Biochemist: The target is a bacterial PhnB-like domain-containing protein.

Target sequence: MQGFPKVKTCLWFDDQALPAAEFYCSLIPDSRIDNVGRYPEGNGMAEPGKVLIVEFTLAGTPYQGLNGGPHFMLDEAVSISVSTQDQAETDRLWDALTADGGEESQCGWLKDRFGLSWQIVPKRSVELLSGPKAAQVWPALMQMRKIDIAALEAAAG

Starting minibinder sequence: MNLFEFWDELGKESTTEKQKEKYKEALPYFHAQATLFLQVSPYIEDEELKKEIENLIIKRIKEIYNS

The predicted pose of the binder on its target:
């Protein structure tokens, strides 16, 4: 039986915490829904059975999605950063997360259809951006939304 | 001047409505580039290179702001 994590990150959603968590777990390896908390009979606040809280784990990190209503909105002050292995994984995550109302931002940033911000950052790009040719690599990065490893490699010469 | 001193000064200097609009327009670029710089800078041993990268970011943000 999975233990009770001492800390977890709570993400506020209007009412889409469960579909959001299911979506993220479908994209990130070693991820799962841990628990779905629902309003009980006679609660006086919402229709019984409606999802209030979703506990889930993304690659070993515990989260909680809260259906708190339209009172707060996620913004770029919080994000999930994914270190990707190659361009194929980068493209897969980028395409999935920006689909259906998601929005591209700059330099590997995006906001998904549920309002959560992500950074999709290939491990290779970090190596190039911190390597001896960084001064040539950074200007190429500055022109990108989704990070293109081959373009960064070419800039490095 | 480091990246965050630059950004703060630019914000203080953005007093007209047009300048405030340009400051807002530049924010996603500053945010993304500054985040990456903070993430990679511990792995850059060459202090001169770190400064060169900061200056490239500042230059890019100025281009957007003044466009």
């Amino acid at each position: 039986m999975q233990g009770f994590p001492k800390v977890k990150t709570c993400l506020w959603f209007d009412d889409q915490a469960l579909p959001a968590a299911e979506f993220y777990c479908s994209l990130i390896p070693d991820s799962r829904i841990d628990n779905v908390g629902r309003y009980p009979e006679g609660n006086g606040m919402a229709e019984p059975g409606k999802v209030l809280i979703v506990e889930f784990t993304l690659a070993g990190t515990p989260y909680q999605g809260l259906n708190g209503g339209p009172h707060f909105m996620l913004d770029e002050a919080v994000s999930i950063s994914v270190s990707t292995q190659d361009q194929a994984e980068t493209d897969r995550l980028w395409d999935a997360l920006t689909a259906d109302g998601g929005e591209e931002s700059q330099c590997g940033w995006l906001k998904d259809r549920f309002g959560l911000s992500w950074q999709i950052v290939p491990k290779r790009s970090v190596e190039l951006l911190s390597g001896p040719k960084a001064a040539q690599v950074w200007p190429a990065l500055m022109q990108m939304r989704k990070i293109d490893i081959a373009a960064l490699e070419a800039a490095a010469g | 001047m480091n990246l965050f001193e630059f950004w703060d000064e630019l914000g203080k200097e953005s007093t007209t409505e047009k300048q405030k609009e340009k400051y807002k327009e530049a924010l996603p670029y500053f945010h993304a580039q500054a985040t990456l710089f903070l993430q990679v800078s511990p792995y850059i041993e060459d202090e001169e290179l770190k400064k060169e990268i900061e200056n490239l970011i500042i230059k890019r943000i100025k281009e957007i702001y003044n466009s």

Structural biologist: All the structures and binding outcomes we discuss are computed predictions, not measurements.

Biochemist: If we mutate the binder's alanine 32 to lysine, should we expect an improvement?

Structural biologist: No, expect a steep decline. Ala32, in helix 2, nestles against the target's Gln106, Cys107 and Trp109. With lysine there is no reliable model of the complex, perhaps because a long, charged side chain cannot fit. The starting design remains our reference.

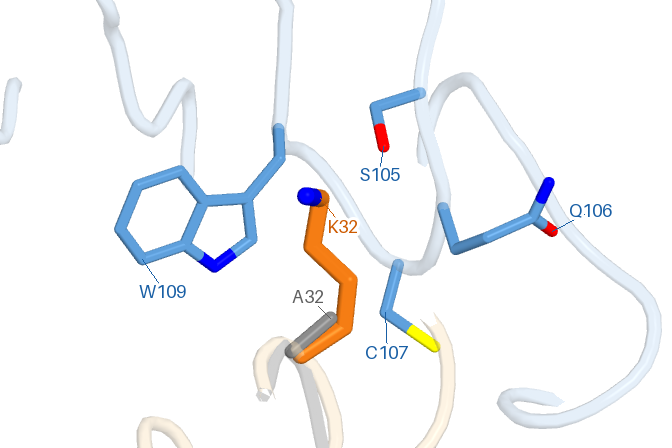
Alanine 32 to lysine, overlaid on the earlier pose near target Ser105, Gln106, Cys107 and Trp109, with the old side chain gray, the new one orange and target residues blue. Here and below, any dashes link polar atoms that lie close in one sampled model; the description keeps to bonds found in a majority of the models.

Biochemist: Suppose we change leucine 56 to phenylalanine. Which way does binding move?

Structural biologist: Sharply downward, most likely. Leu56, in helix 3, rests on the target's Ala135 and Pro139. This design also cannot be placed with confidence, so crowding by the ring is only a guess.

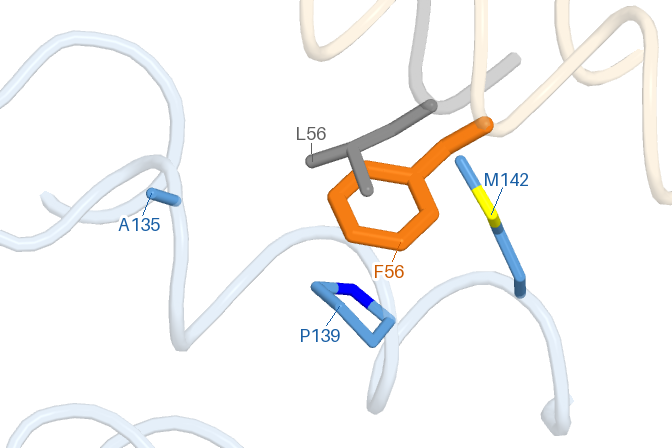
Leucine 56 to phenylalanine, near target Ala135, Pro139 and Met142.

Biochemist: What would you expect from leucine 56 to isoleucine?

Structural biologist: Probably weaker binding, again without a dependable pose. Isoleucine is the same size but branches nearer the backbone, which suggests that shape matters against the target's Ala135 and Pro139. Leucine stays.

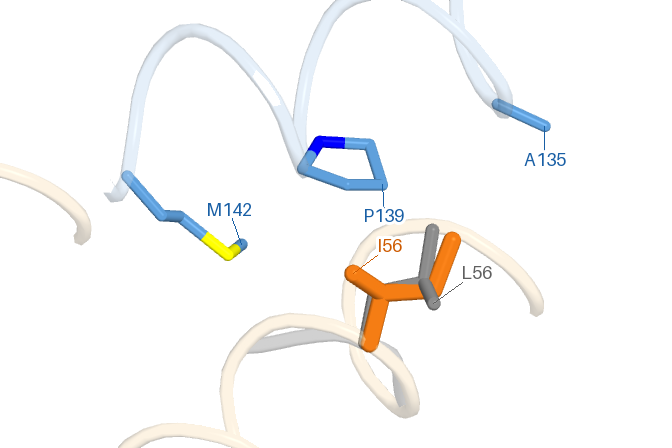
Leucine 56 to isoleucine, near target Ala135, Pro139 and Met142.

Biochemist: Should mutating arginine 60 to histidine improve the binder?

Structural biologist: Yes, improvement is expected, and this becomes the reference. Both residues lie against the target's Met142 from helix 3, and the binder's Gln33 now meets target Cys107. A compact ring may settle beside methionine more easily than a long, charged chain.

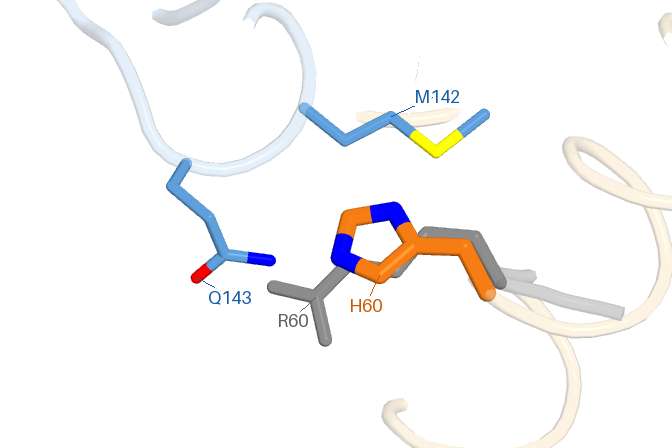
Arginine 60 to histidine, beside target Met142 and Gln143.

Biochemist: Where does binding go if we change tyrosine 43 to leucine?

Structural biologist: Upward, the prediction says, so Leu43 is carried forward. Tyrosine only grazes the target's Ser130 from helix 2, whereas leucine packs against it. The smaller side chain may allow a closer fit.

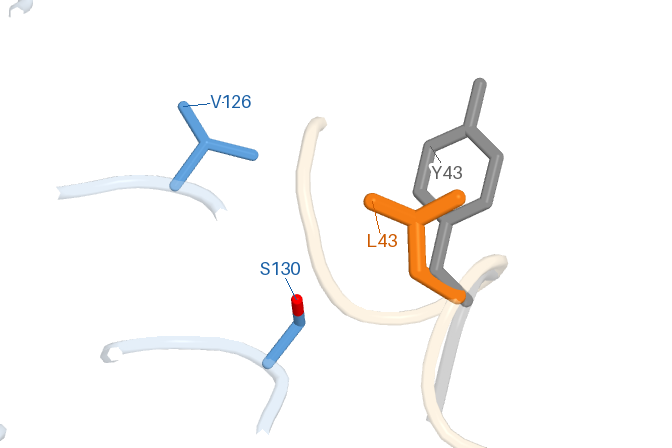
Tyrosine 43 to leucine, near target Val126 and Ser130.

Biochemist: What would alanine 32 to methionine do to binding, if anything?

Structural biologist: I'd expect it to weaken greatly. Methionine keeps the target's Gln106 and Trp109 as neighbours but trades Cys107 for Ser105. It is uncharged, so bulk looks like the problem it shares with lysine.

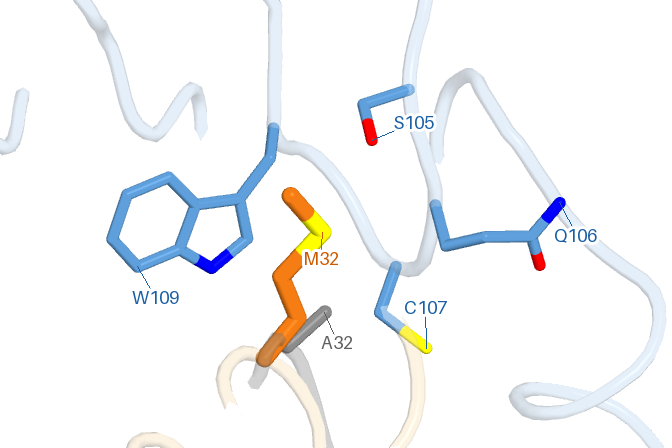
Alanine 32 to methionine, with target Ser105, Gln106, Cys107 and Trp109.

Biochemist: If we mutate phenylalanine 37 to valine, should the binder improve?

Structural biologist: No, expect no meaningful change. In the reference, this helix 2 ring only brushes the target's Trp138. Valine makes firmer contact without any apparent benefit, so either hydrophobic residue seems adequate. Phe37 stays.

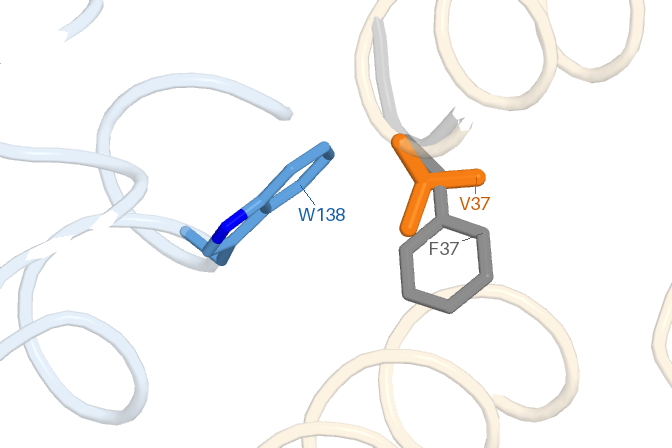
Phenylalanine 37 to valine, beside target Trp138.

Biochemist: Which direction would alanine 32 to proline take us?

Structural biologist: Downward in predicted binding. Proline touches the same target residues, Gln106, Cys107 and Trp109, so the contacts don't explain it. It lacks a backbone amide hydrogen and may distort helix 2.

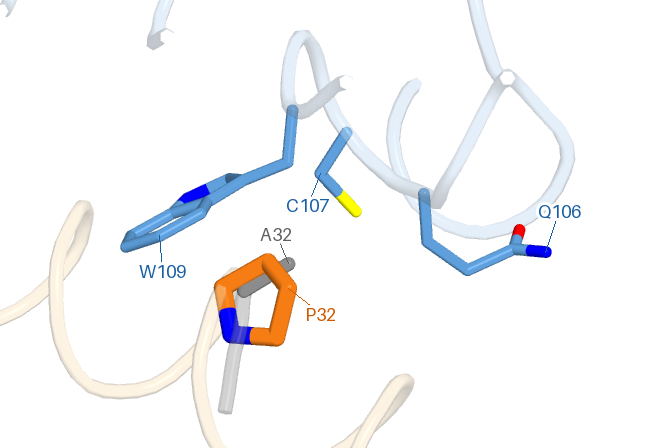
Alanine 32 to proline, with target Gln106, Cys107 and Trp109.

Biochemist: What do you expect of histidine 31 to phenylalanine?

Structural biologist: Probably a weaker binder. Either ring lies against the target's Glu76 and Trp109 from helix 2. Histidine's polar nitrogens may suit the surroundings of an acidic residue better than a pure hydrocarbon does.

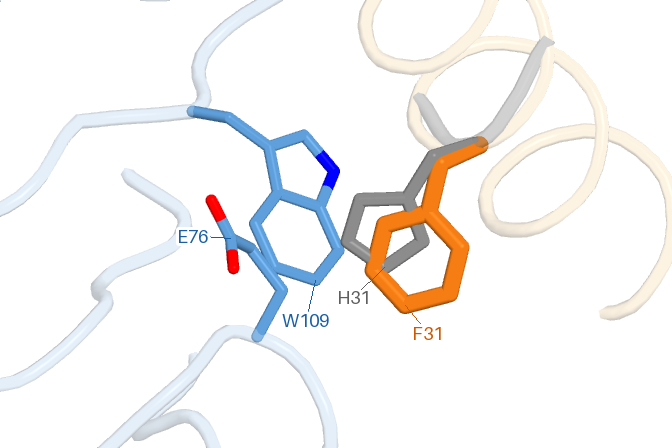
Histidine 31 to phenylalanine, beside target Glu76 and Trp109.

Biochemist: Would changing histidine 60 to phenylalanine help?

Structural biologist: No, expect a large decline. Contact with the target's Met142 persists, so simply touching it isn't enough. The position may need histidine's smaller size or its ability to form hydrogen bonds.

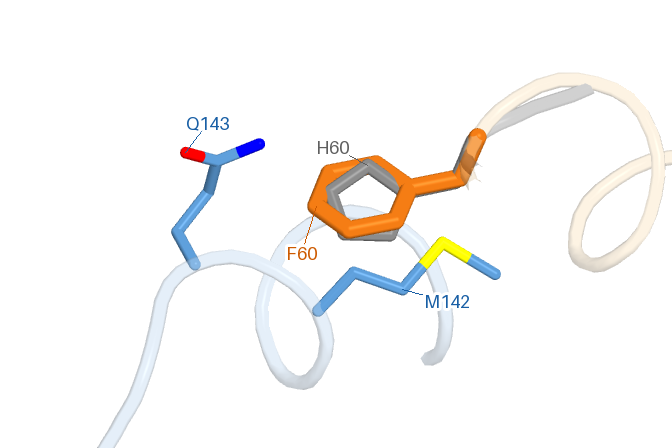
Histidine 60 to phenylalanine, beside target Met142 and Gln143.

Biochemist: Say we mutate valine 40 to asparagine. Where does binding move?

Structural biologist: Far downward, by prediction. Val40, in helix 2, lightly touches the target's Val126, Leu129, Ser130 and Trp138. Asparagine settles on Leu129, but binder Gln39 loses its hydrogen bond to target Gln119, and binder Leu56 leaves target Ala135. An amide in this largely hydrophobic spot may unsettle the wider interface.

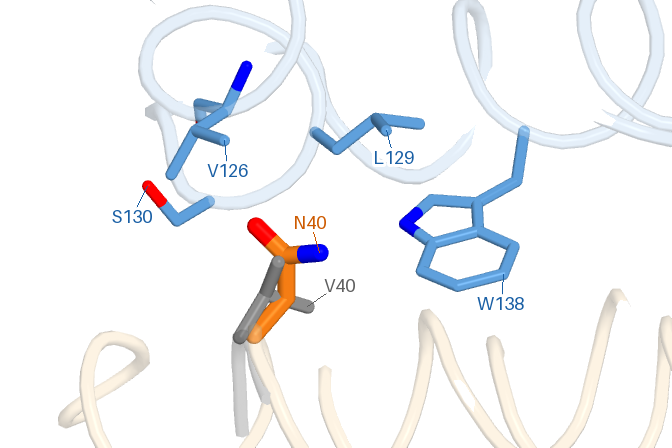
Valine 40 to asparagine, among target Val126, Leu129, Ser130 and Trp138.

Biochemist: How would leucine 36 to alanine affect binding?

Structural biologist: It is predicted to weaken it severely. Leu36 reaches from helix 2 to the target's Leu129, Trp138 and Leu141, while alanine reaches only Trp138, probably leaving a hydrophobic cavity. Binder Val40 closes on Trp138, but binder Gln33 loses target Cys107.

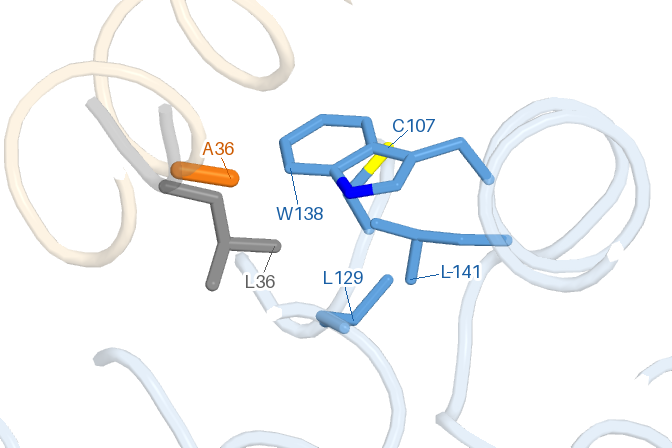
Leucine 36 to alanine, with target Cys107, Leu129, Trp138 and Leu141.

Biochemist: Should we expect a gain from histidine 60 to lysine?

Structural biologist: No, expect a big drop. Lysine still lies along the target's Met142, so the contacts offer no clear cause. Arginine also trails histidine, which suggests that long, positively charged chains fit poorly here.

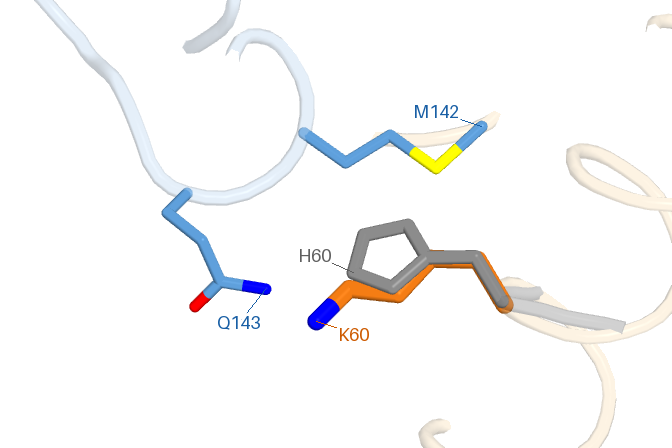
Histidine 60 to lysine, beside target Met142 and Gln143.

Biochemist: And which way does binding go with valine 40 to serine?

Structural biologist: Steeply downward in the prediction. Serine skims the target's Leu129, Ser130 and Trp138 and no longer reaches Val126. As with asparagine, polarity seems costly here, even though valine's own contacts are light.

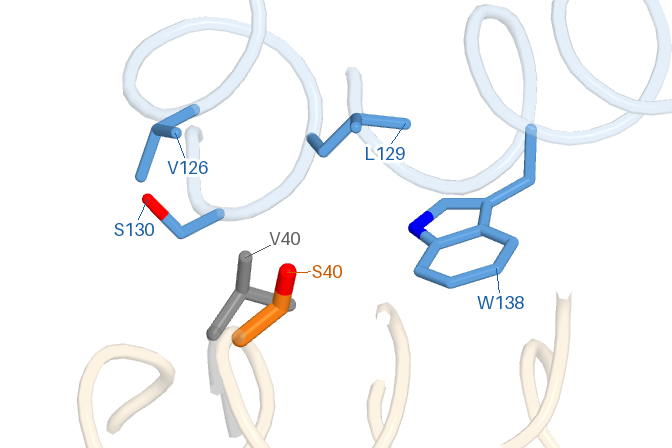
Valine 40 to serine, among target Val126, Leu129, Ser130 and Trp138.

Biochemist: What would leucine 56 to phenylalanine do now that the reference has His60 and Leu43?

Structural biologist: I'd expect it to weaken binding. This time there is a pose to read: the ring keeps the target's Ala135 and Pro139 and adds Met142. Binder Val40 gains packing on target Trp138, while binder Glu52 loses Ala135. Extra contact need not mean a better fit, and leucine stays.

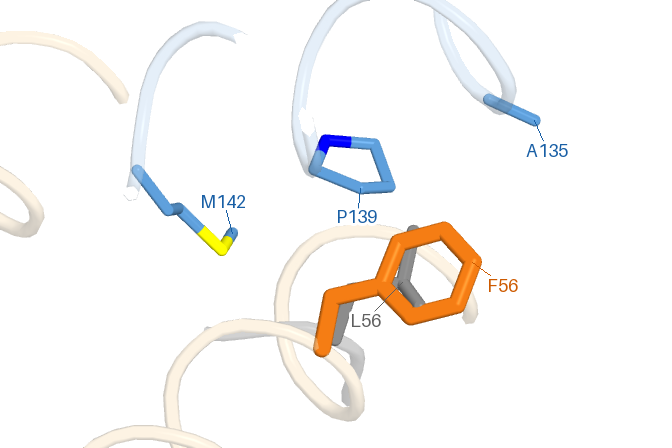
Leucine 56 to phenylalanine, with target Ala135, Pro139 and Met142.

Biochemist: If we change glutamine 39 to histidine, does the design improve?

Structural biologist: No, expect much the same binding. This helix 2 position gives up its hydrogen bond to the target's Gln119 and leans on Val126 instead, while binder Val40 settles against target Leu129. The new packing may offset the lost bond. The reference keeps Gln39.

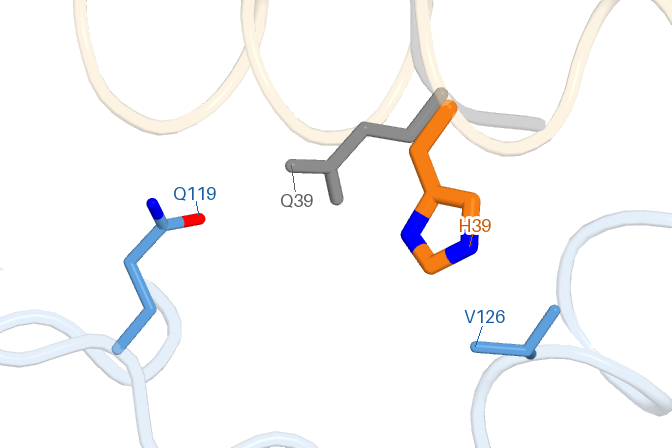
Glutamine 39 to histidine, near target Gln119 and Val126.

Biochemist: Suppose we mutate glutamine 33 to leucine. Which way then?

Structural biologist: Predicted binding rises, making this the new reference. From helix 2, glutamine meets only the target's Cys107, whereas leucine also reaches Trp138 and Met142, a nonpolar surface that plausibly suits it better. Binder Val40 now sits firmly against target Leu129, Ser130 and Trp138, although binder Glu52 loses target Ala135.

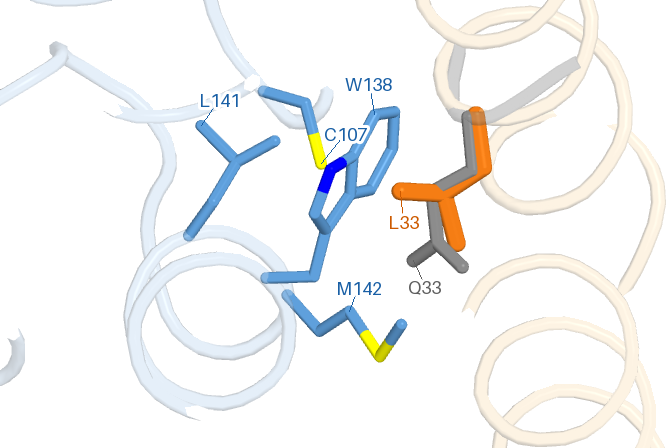
Glutamine 33 to leucine, with target Cys107, Trp138, Leu141 and Met142.

Biochemist: With Leu33 in place, what would you expect from alanine 32 to methionine?

Structural biologist: Much weaker predicted binding. Methionine again exchanges the target's Cys107 for Ser105 while keeping Gln106 and Trp109. Binder Glu52 regains target Ala135, but binder His60 loses a hydrogen bond that the reference makes to the backbone of target Met142. Bulk here may shift the whole binder, and alanine stays.

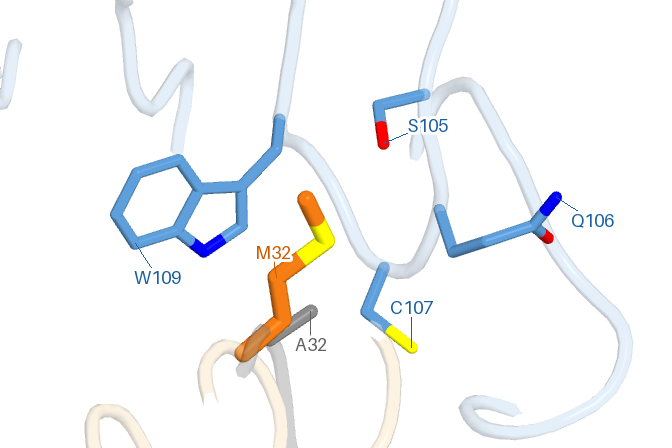
Alanine 32 to methionine, near target Ser105, Gln106, Cys107 and Trp109.

Biochemist: Should mutating leucine 38 to alanine improve the binder?

Structural biologist: Yes, a gain is expected, and the mutation is kept. Neither residue at this helix 2 position makes lasting contact with the target, so the contacts don't account for it. Alanine favors helices, but an effect on the binder's own fold is conjecture.

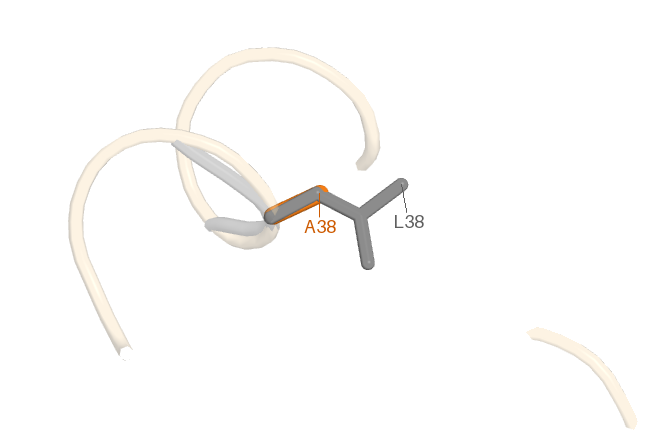
Leucine 38 to alanine, with no target residue near enough to be drawn.

Biochemist: Which design comes out best overall?

Structural biologist: The one combining arginine 60 to histidine, tyrosine 43 to leucine, glutamine 33 to leucine and leucine 38 to alanine. It is predicted to bind far better than the starting design, and its interface is modelled with confidence.

Final sequence: MNLFEFWDELGKESTTEKQKEKYKEALPYFHALATLFAQVSPLIEDEELKKEIENLIIKHIKEIYNS

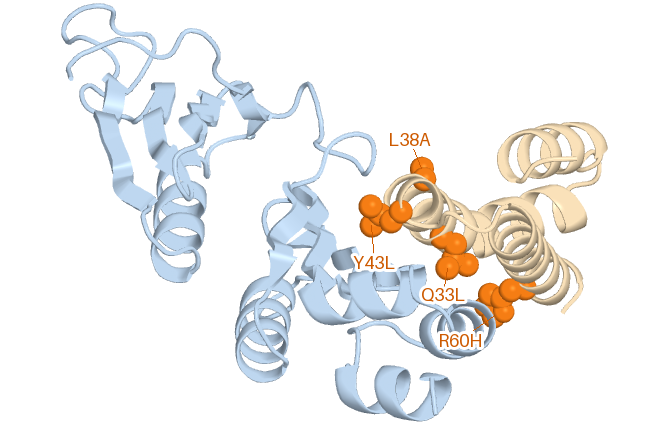
The whole final complex, with the target pale blue, the binder pale orange and the side chains that differ from the start as orange spheres.

Biochemist: So what does this target want from a binder?

Structural biologist: The predictions favor hydrophobic side chains against the target's helical surface around Leu129, Trp138, Leu141 and Met142. Binder helix 2 supplies Leu33, Leu36 and Val40, with Leu43 against target Ser130. Helix 3 adds Leu56 on target Pro139, along with Ile53 and Ile57 on target Trp138, though those isoleucines are untested.

Against the target's Gln106, Cys107 and Trp109, they favor a small, helix-friendly alanine at binder position 32. Histidine is preferred at binder positions 31 and 60, where in the final model it both packs and forms a hydrogen bond, to the backbone of target Glu76 and Met142 respectively. There is some freedom elsewhere in the binder: position 37 accepts phenylalanine or valine, and 39 accepts glutamine or histidine. Alanine is favored over leucine at 38, for reasons the interface doesn't reveal.

The predictions argue against long side chains or proline at 32, trimming 36 to alanine, and polar residues at 40. They also disfavor phenylalanine or isoleucine at 56, phenylalanine in place of either histidine, and a long, positively charged chain at 60.